Interviewer: The target is a CBS domain-containing protein: MNLLTDNEKISAAEDVQDLILASGQEAVLLRSQPGERLYGSDDATYEEVGPFPLEFVETPPEDLSNKIDAVACVLPDMDIRQEDHIRSEADEFRVQTIEDERLFGVVTHKVLKLVRLHGS

The starting binder is a nanobody: AVQLQASGGGFVQPGGSLRLSCAASGFTSSRGGMGWFRQAPGKEREFVSYIYLRVGRTYYEDSVKGRFTISRDNSKNTVYLQMNSLRAEDTATYYCAAGGSYDPKSLPSSYDYWGQGTQVTVSS

Where do they meet?

Designer: All structures and outcomes here are a computer model's predictions about the interface, not measurements. Numbering is sequential along each chain, with no antibody scheme. The binder's CDR2 loop lies against a target helix carrying Glu14, Asp18 and Leu21, and reaches Glu26, Pro51 and Pro53 on the target's strands. CDR3 covers a largely nonpolar patch of target Leu29, Val49, Gly50 and Met78. Each trial alters the best design so far, the incumbent.

Interviewer: D112A replaces a CDR3 aspartate that has no lasting contact with the target. Is the variant predicted to bind more tightly or more loosely than the start?

Designer: More tightly, and it becomes the incumbent. Alanine makes no steady contact either, so contacts don't explain the gain. Shedding a negative charge may suit this acidic site.

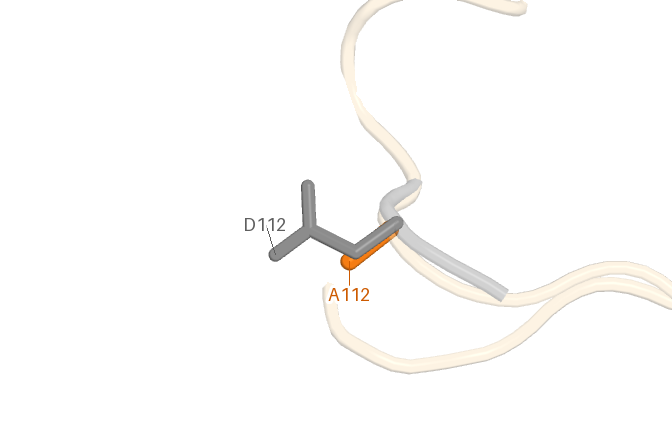
D112A, with the old binder laid onto the new pose, is shown with the old side chain gray and the new one orange, while target residues, otherwise blue, are too distant to draw. Only one of the repeated predictions is pictured each time, with dashes for its possible hydrogen bonds; the text goes by what most predictions agree on, which may be fewer bonds.

Interviewer: In the incumbent's CDR3, Tyr102 hydrogen-bonds to the backbone of target Pro51. With Y102H, would the modelled complex be more or less stable?

Designer: Less stable, so tyrosine stays. Histidine rests against target Asp79 instead, and binder Ser101 loses its hydrogen bond to target Asp77, which now lies near binder Asp103. Lost bonds and neighbouring negative charges may both contribute.

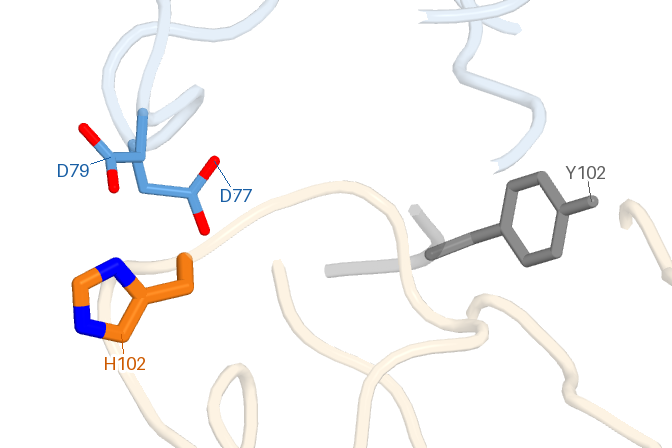
Y102H is shown with target Asp77 and Asp79, the old binder laid onto the new pose.

Interviewer: Arg57 in CDR2 hydrogen-bonds to the target backbone at Leu21 and Gln25, touches Leu21, Gly24 and Pro53, and forms a salt bridge with Glu26. Would R57E be expected to lose grip?

Designer: Yes, by a wide margin, and it is dropped. The model cannot place this variant reliably. A plausible cause is repulsion between the new glutamate and target Glu26.

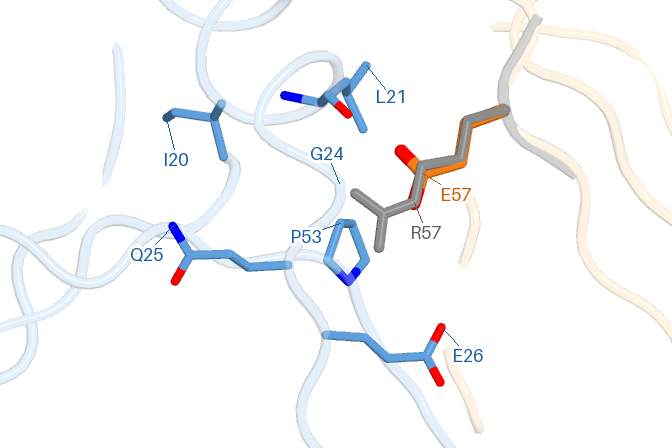
R57E is laid onto the earlier design's pose, near target Leu21, Gln25 and Glu26.

Interviewer: Pro104 in CDR3 sits against target Val49, Gly50, Phe52 and Met78. Does P104F reduce predicted affinity?

Designer: Yes, sharply, so proline stays. No dependable binding arrangement emerges. The phenyl ring may be too large for this spot, and the loop also loses proline's restraint on its backbone.

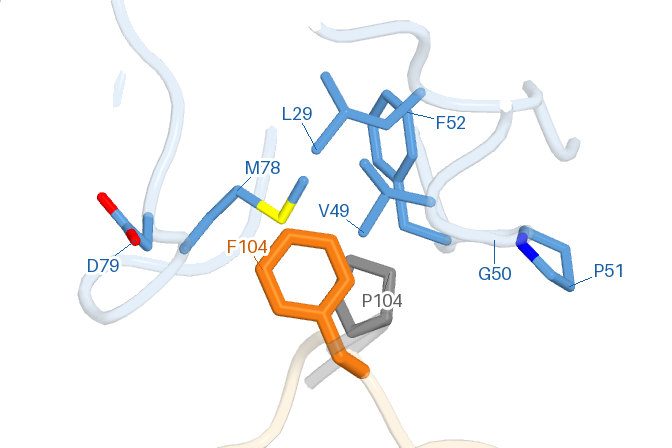
P104F is shown with target Val49, Gly50, Phe52 and Met78.

Interviewer: R57G removes the binder side chain that reaches target Glu26 and the backbone of Leu21 and Gln25. Briefly, its effect on predicted binding?

Designer: It impairs it, and the incumbent stands. Glycine holds no steady contact with the target. It probably gives up arginine's interactions while also making the loop more flexible.

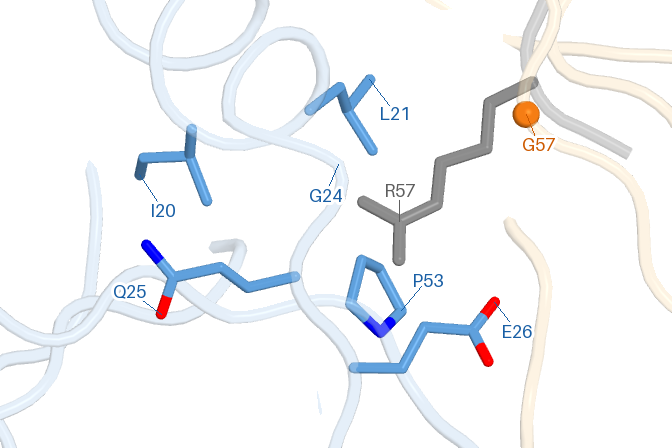
R57G is shown with target Leu21, Gly24, Gln25 and Glu26.

Interviewer: Asp103 in CDR3 lies close to another negative charge, target Asp79. Against the incumbent, is D103Q a tighter or a looser binder in the model?

Designer: Tighter, and the substitution is carried forward with D112A. Glutamine hydrogen-bonds to the backbone of target Asp77 and Asp79. Its neutral amide can donate hydrogen bonds, which a charged aspartate cannot, so it likely turns a repulsion into an attraction.

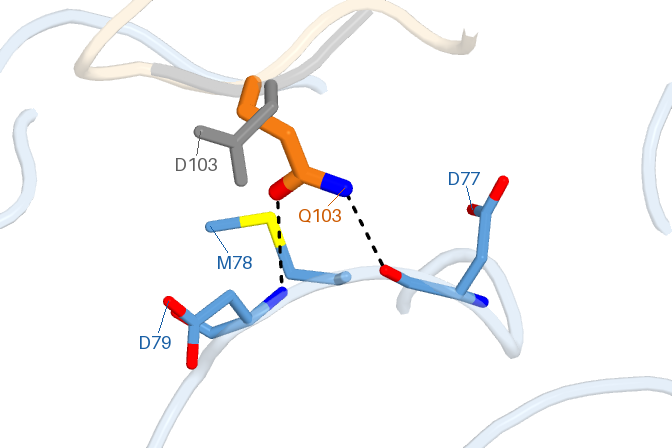
D103Q is shown with target Asp77, Met78 and Asp79.

Interviewer: Binder Pro104 now touches target Leu29 as well as Val49, Gly50, Phe52 and Met78. Would P104I make the predicted complex more or less stable?

Designer: Much less stable, and it is set aside. The variant has no trustworthy pose. Isoleucine is nonpolar too, which suggests that hydrophobicity alone cannot replace proline's shape and stiffness.

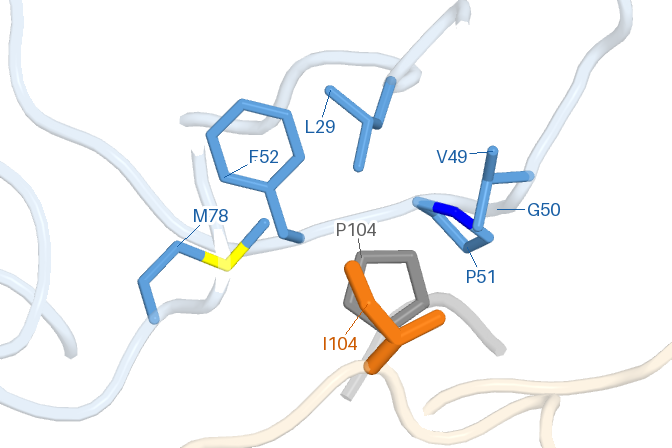
P104I is shown with target Leu29, Val49, Phe52 and Met78.

Interviewer: Q103S shortens the binder residue that bonds to the backbone of target Asp77 and Asp79. Would the variant lose grip?

Designer: Yes, its predicted grip loosens, so glutamine stays. Serine makes no persistent contact. Although it can form hydrogen bonds, it is probably too short to reach that backbone.

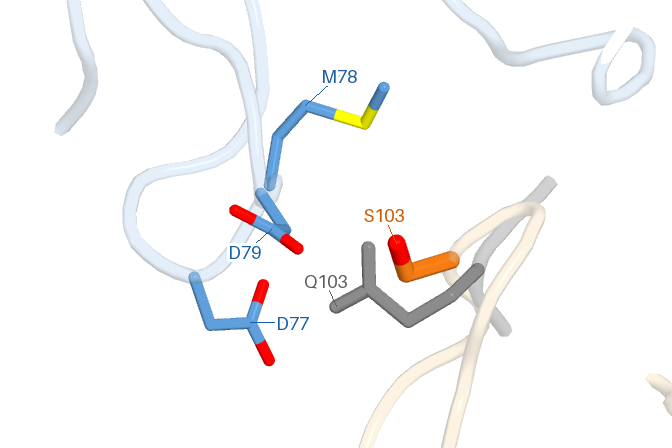
Q103S is shown beside target Asp77, Met78 and Asp79.

Interviewer: Q103Y puts an aromatic ring in place of that same backbone-bonding glutamine. Does it reduce computed affinity?

Designer: Yes, greatly, and it is not kept. Tyrosine lies against target Phe52 and Met78 without glutamine's bonds. Binder Pro104 loses target Leu29 and Phe52, and binder Ser101 loses its bond to target Asp77. The ring seems to compete with the neighbouring proline for space.

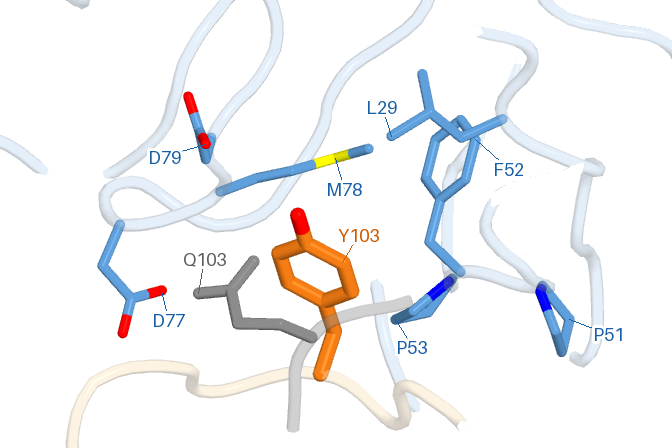
Q103Y is shown with target Leu29, Phe52, Asp77 and Met78.

Interviewer: P104E introduces a charge where the binder's proline meets the patch around target Val49, Phe52 and Met78. In brief, what is predicted for binding?

Designer: It is severely impaired, and the incumbent is unchanged. The model finds no convincing placement. Burying a carboxylate among nonpolar side chains is likely costly, on top of losing the proline ring.

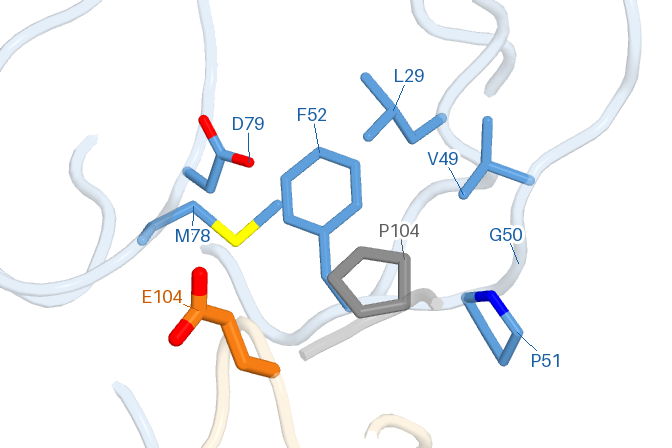
P104E is laid onto the earlier design's pose, near target Val49, Phe52, Met78 and Asp79.

Interviewer: Tyr59 in CDR2 lies across target Pro51, Phe52 and Pro53. Is Y59H predicted to be tighter or looser than the incumbent?

Designer: Far looser, so it is discarded. Of those three, histidine reaches only Pro51. Binder Ser101 and Gln103 also lose their bonds to target Asp77, though some new packing appears elsewhere. A smaller, more polar ring probably covers this strand poorly.

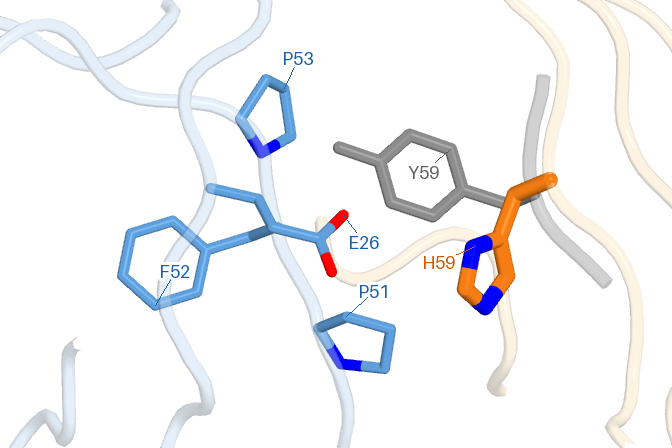
Y59H is shown with target Glu26, Pro51, Phe52 and Pro53.

Interviewer: R57P replaces the binder arginine that pairs with target Glu26 and bonds to the nearby backbone. Would the modelled complex be more or less stable?

Designer: About equally stable, so the incumbent stays. Proline only grazes target Leu21, and binder Val55 loses contact with that leucine, while binder Ser101 gains a backbone hydrogen bond with target Asp77. These contacts hardly explain the tie. Perhaps proline compensates by fixing a useful loop shape, which glycine would not do.

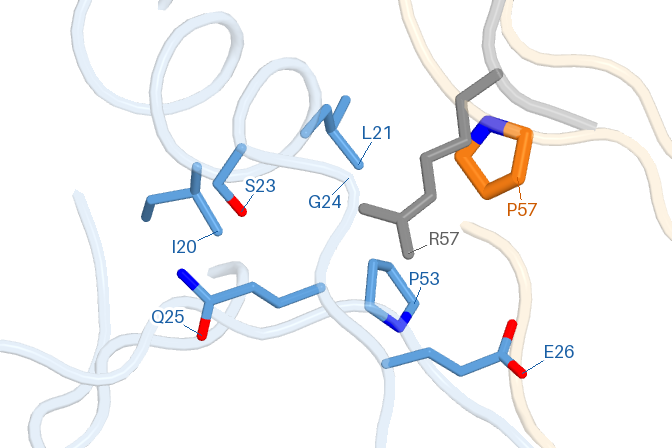
R57P is shown with target Leu21, Gly24, Gln25 and Glu26.

Interviewer: P104G removes the binder ring nestled among target Leu29, Val49, Gly50, Phe52 and Met78. Would the predicted grip weaken?

Designer: Yes, considerably, and proline is retained. Glycine has no lasting contact there. Binder Tyr102 picks up target Leu21 and Pro53, but other contacts go, including the bond from binder Ser101 to target Asp77. Since glycine cannot crowd anything, the likely common problem at this position is losing proline's fit and rigidity.

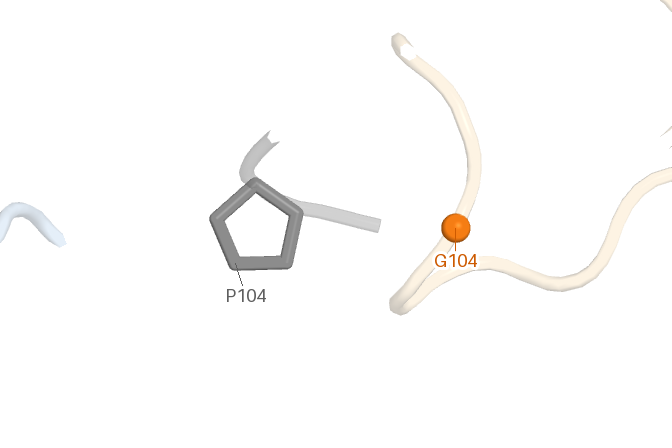
P104G is shown with the old binder laid onto the new pose and no target residue near enough to draw.

Interviewer: Q103F exchanges the binder amide that bonds to target Asp77 and Asp79 for a phenyl ring. Does that lower expected affinity?

Designer: Yes, steeply, so glutamine remains. Phenylalanine touches target Leu29, Val49, Phe52 and Met78, yet binder Pro104 loses that leucine and binder Ser101 loses its bond to target Asp77. As with tyrosine, the ring appears to intrude on proline's patch while sacrificing hydrogen bonds.

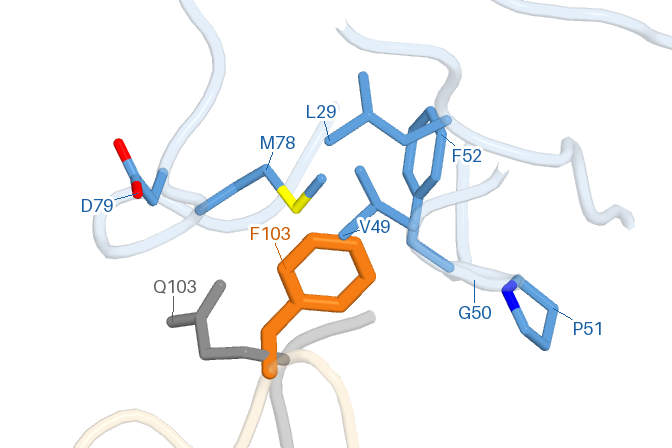
Q103F is shown with target Leu29, Val49, Phe52 and Met78.

Interviewer: Y59F takes the hydroxyl off the binder ring covering target Pro51, Phe52 and Pro53. Briefly, what does it do to predicted binding?

Designer: It improves it, and this variant becomes the incumbent. Phenylalanine keeps all three contacts. Binder Tyr102 now also meets target Phe52 and Pro53, while binder Arg57 leaves that proline. The full ring without a polar hydroxyl may suit this nonpolar surface better and let its neighbours settle.

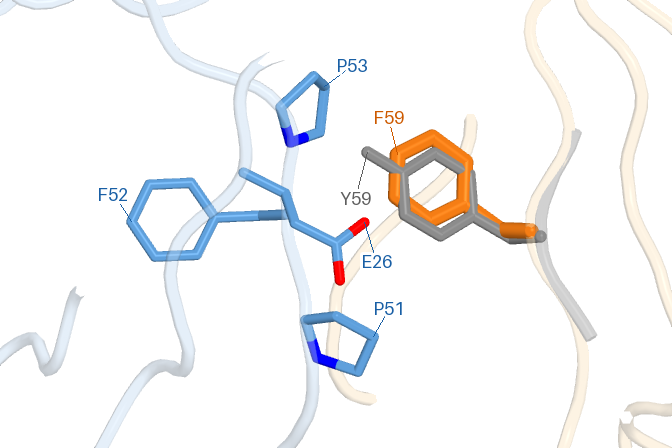
Y59F is shown with target Glu26, Pro51, Phe52 and Pro53.

Interviewer: Binder Arg57 still bonds to the backbone of target Leu21 and Gln25, touches Gly24 and pairs with Glu26. Is R57H a tighter or a looser binder?

Designer: Much looser in the prediction, so arginine stays. Histidine keeps the bond to target Leu21 and touches Leu21, Gly24 and Pro53, but lacks the Gln25 bond and the salt bridge. It seems to offer neither arginine's reach and charge nor proline's stiffness.

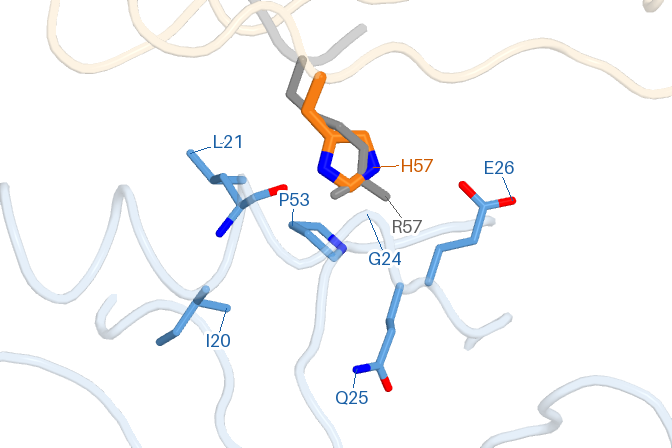
R57H is shown with target Leu21, Gly24, Glu26 and Pro53.

Interviewer: F59Q replaces the binder ring spanning target Pro51, Phe52 and Pro53. Would the computed complex gain or lose stability?

Designer: It loses a great deal, and phenylalanine is kept. Glutamine merely brushes target Pro51. Binder Tyr102 loses its bond to that residue's backbone, and binder Arg57 loses its salt bridge. Together with histidine's result here, this suggests the strand needs a broad, largely nonpolar ring.

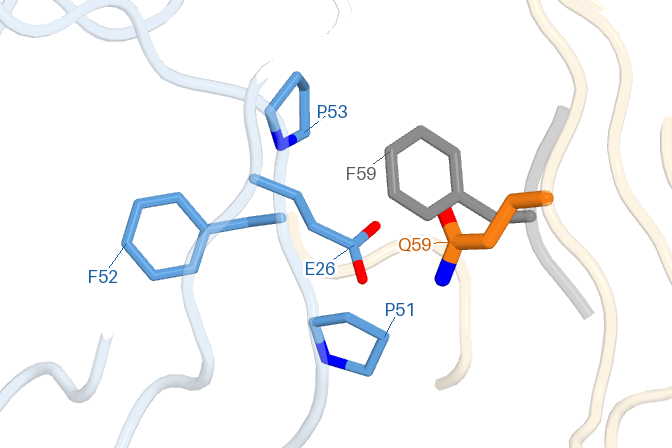
F59Q is shown beside target Glu26, Pro51, Phe52 and Pro53.

Interviewer: Arg54 in CDR2 forms salt bridges with Asp15 and Asp18 on the target helix and rests against Asp18. Would R54K lose grip?

Designer: Yes, the predicted grip is far weaker, and the incumbent stands. Lysine holds target Asp18 but not Asp15. Despite some new contacts elsewhere, binder Ser101 and Tyr102 lose their hydrogen bonds to the target. Charge alone seems insufficient, as arginine's broad guanidinium group can span two carboxylates more readily than lysine's single amine.

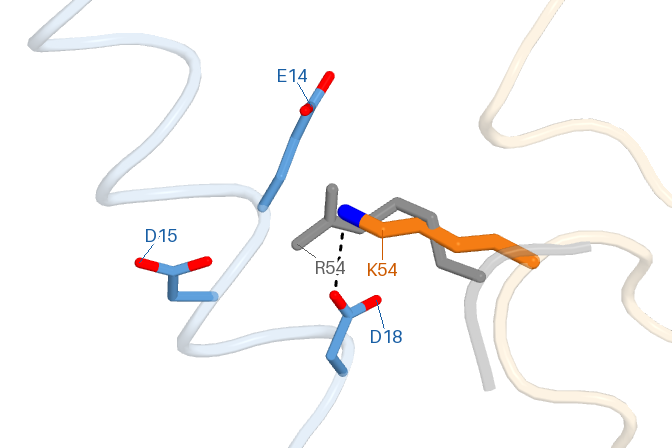
R54K is shown with target Glu14, Asp15 and Asp18.

Interviewer: Which design comes out best overall?

Designer: Y59F/D103Q/D112A, which has a confidently modelled interface and is predicted to bind far better than the start: AVQLQASGGGFVQPGGSLRLSCAASGFTSSRGGMGWFRQAPGKEREFVSYIYLRVGRTFYEDSVKGRFTISRDNSKNTVYLQMNSLRAEDTATYYCAAGGSYQPKSLPSSYAYWGQGTQVTVSS

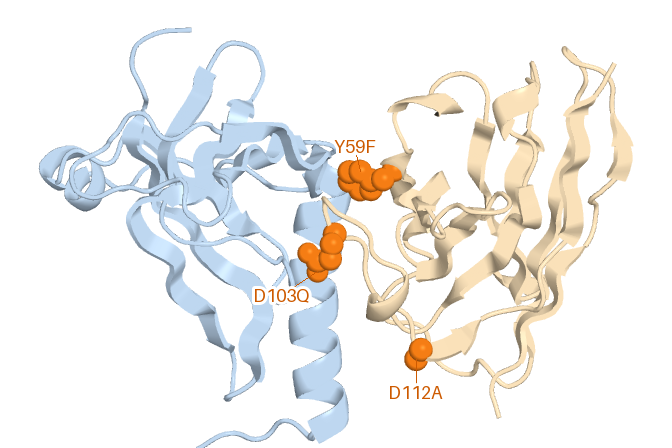
The whole final complex is shown with the target pale blue, the binder pale orange and the side chains of Y59F/D103Q/D112A as orange spheres.

Interviewer: So what does this target want from a binder?

Designer: In CDR2, the predictions favor Arg54 to bridge target Asp15 and Asp18, and Phe59 to cover target Pro51 through Pro53. Binder Arg57 suits target Glu26 and the adjoining backbone, although proline does about as well. Binder Tyr52 and Val55 cover target Leu21, but no trial tests them.

In CDR3, they favor Pro104 on the nonpolar patch, Gln103 reaching the backbone of target Asp77 and Asp79, and Tyr102 over histidine beside target Pro51. The bond from binder Ser101 to target Asp77 disappears in many poorer variants, so it may be worth preserving. Away from the contacts, alanine is preferred to aspartate at binder position 112.

On the binder, the predictions argue against acidic side chains at 57, 103 and 104, lysine at 54, glycine or histidine at 57, smaller polar residues at 59, and serine or aromatic rings at 103. At 104, every alternative tried, whether large, small or charged, falls far short of proline.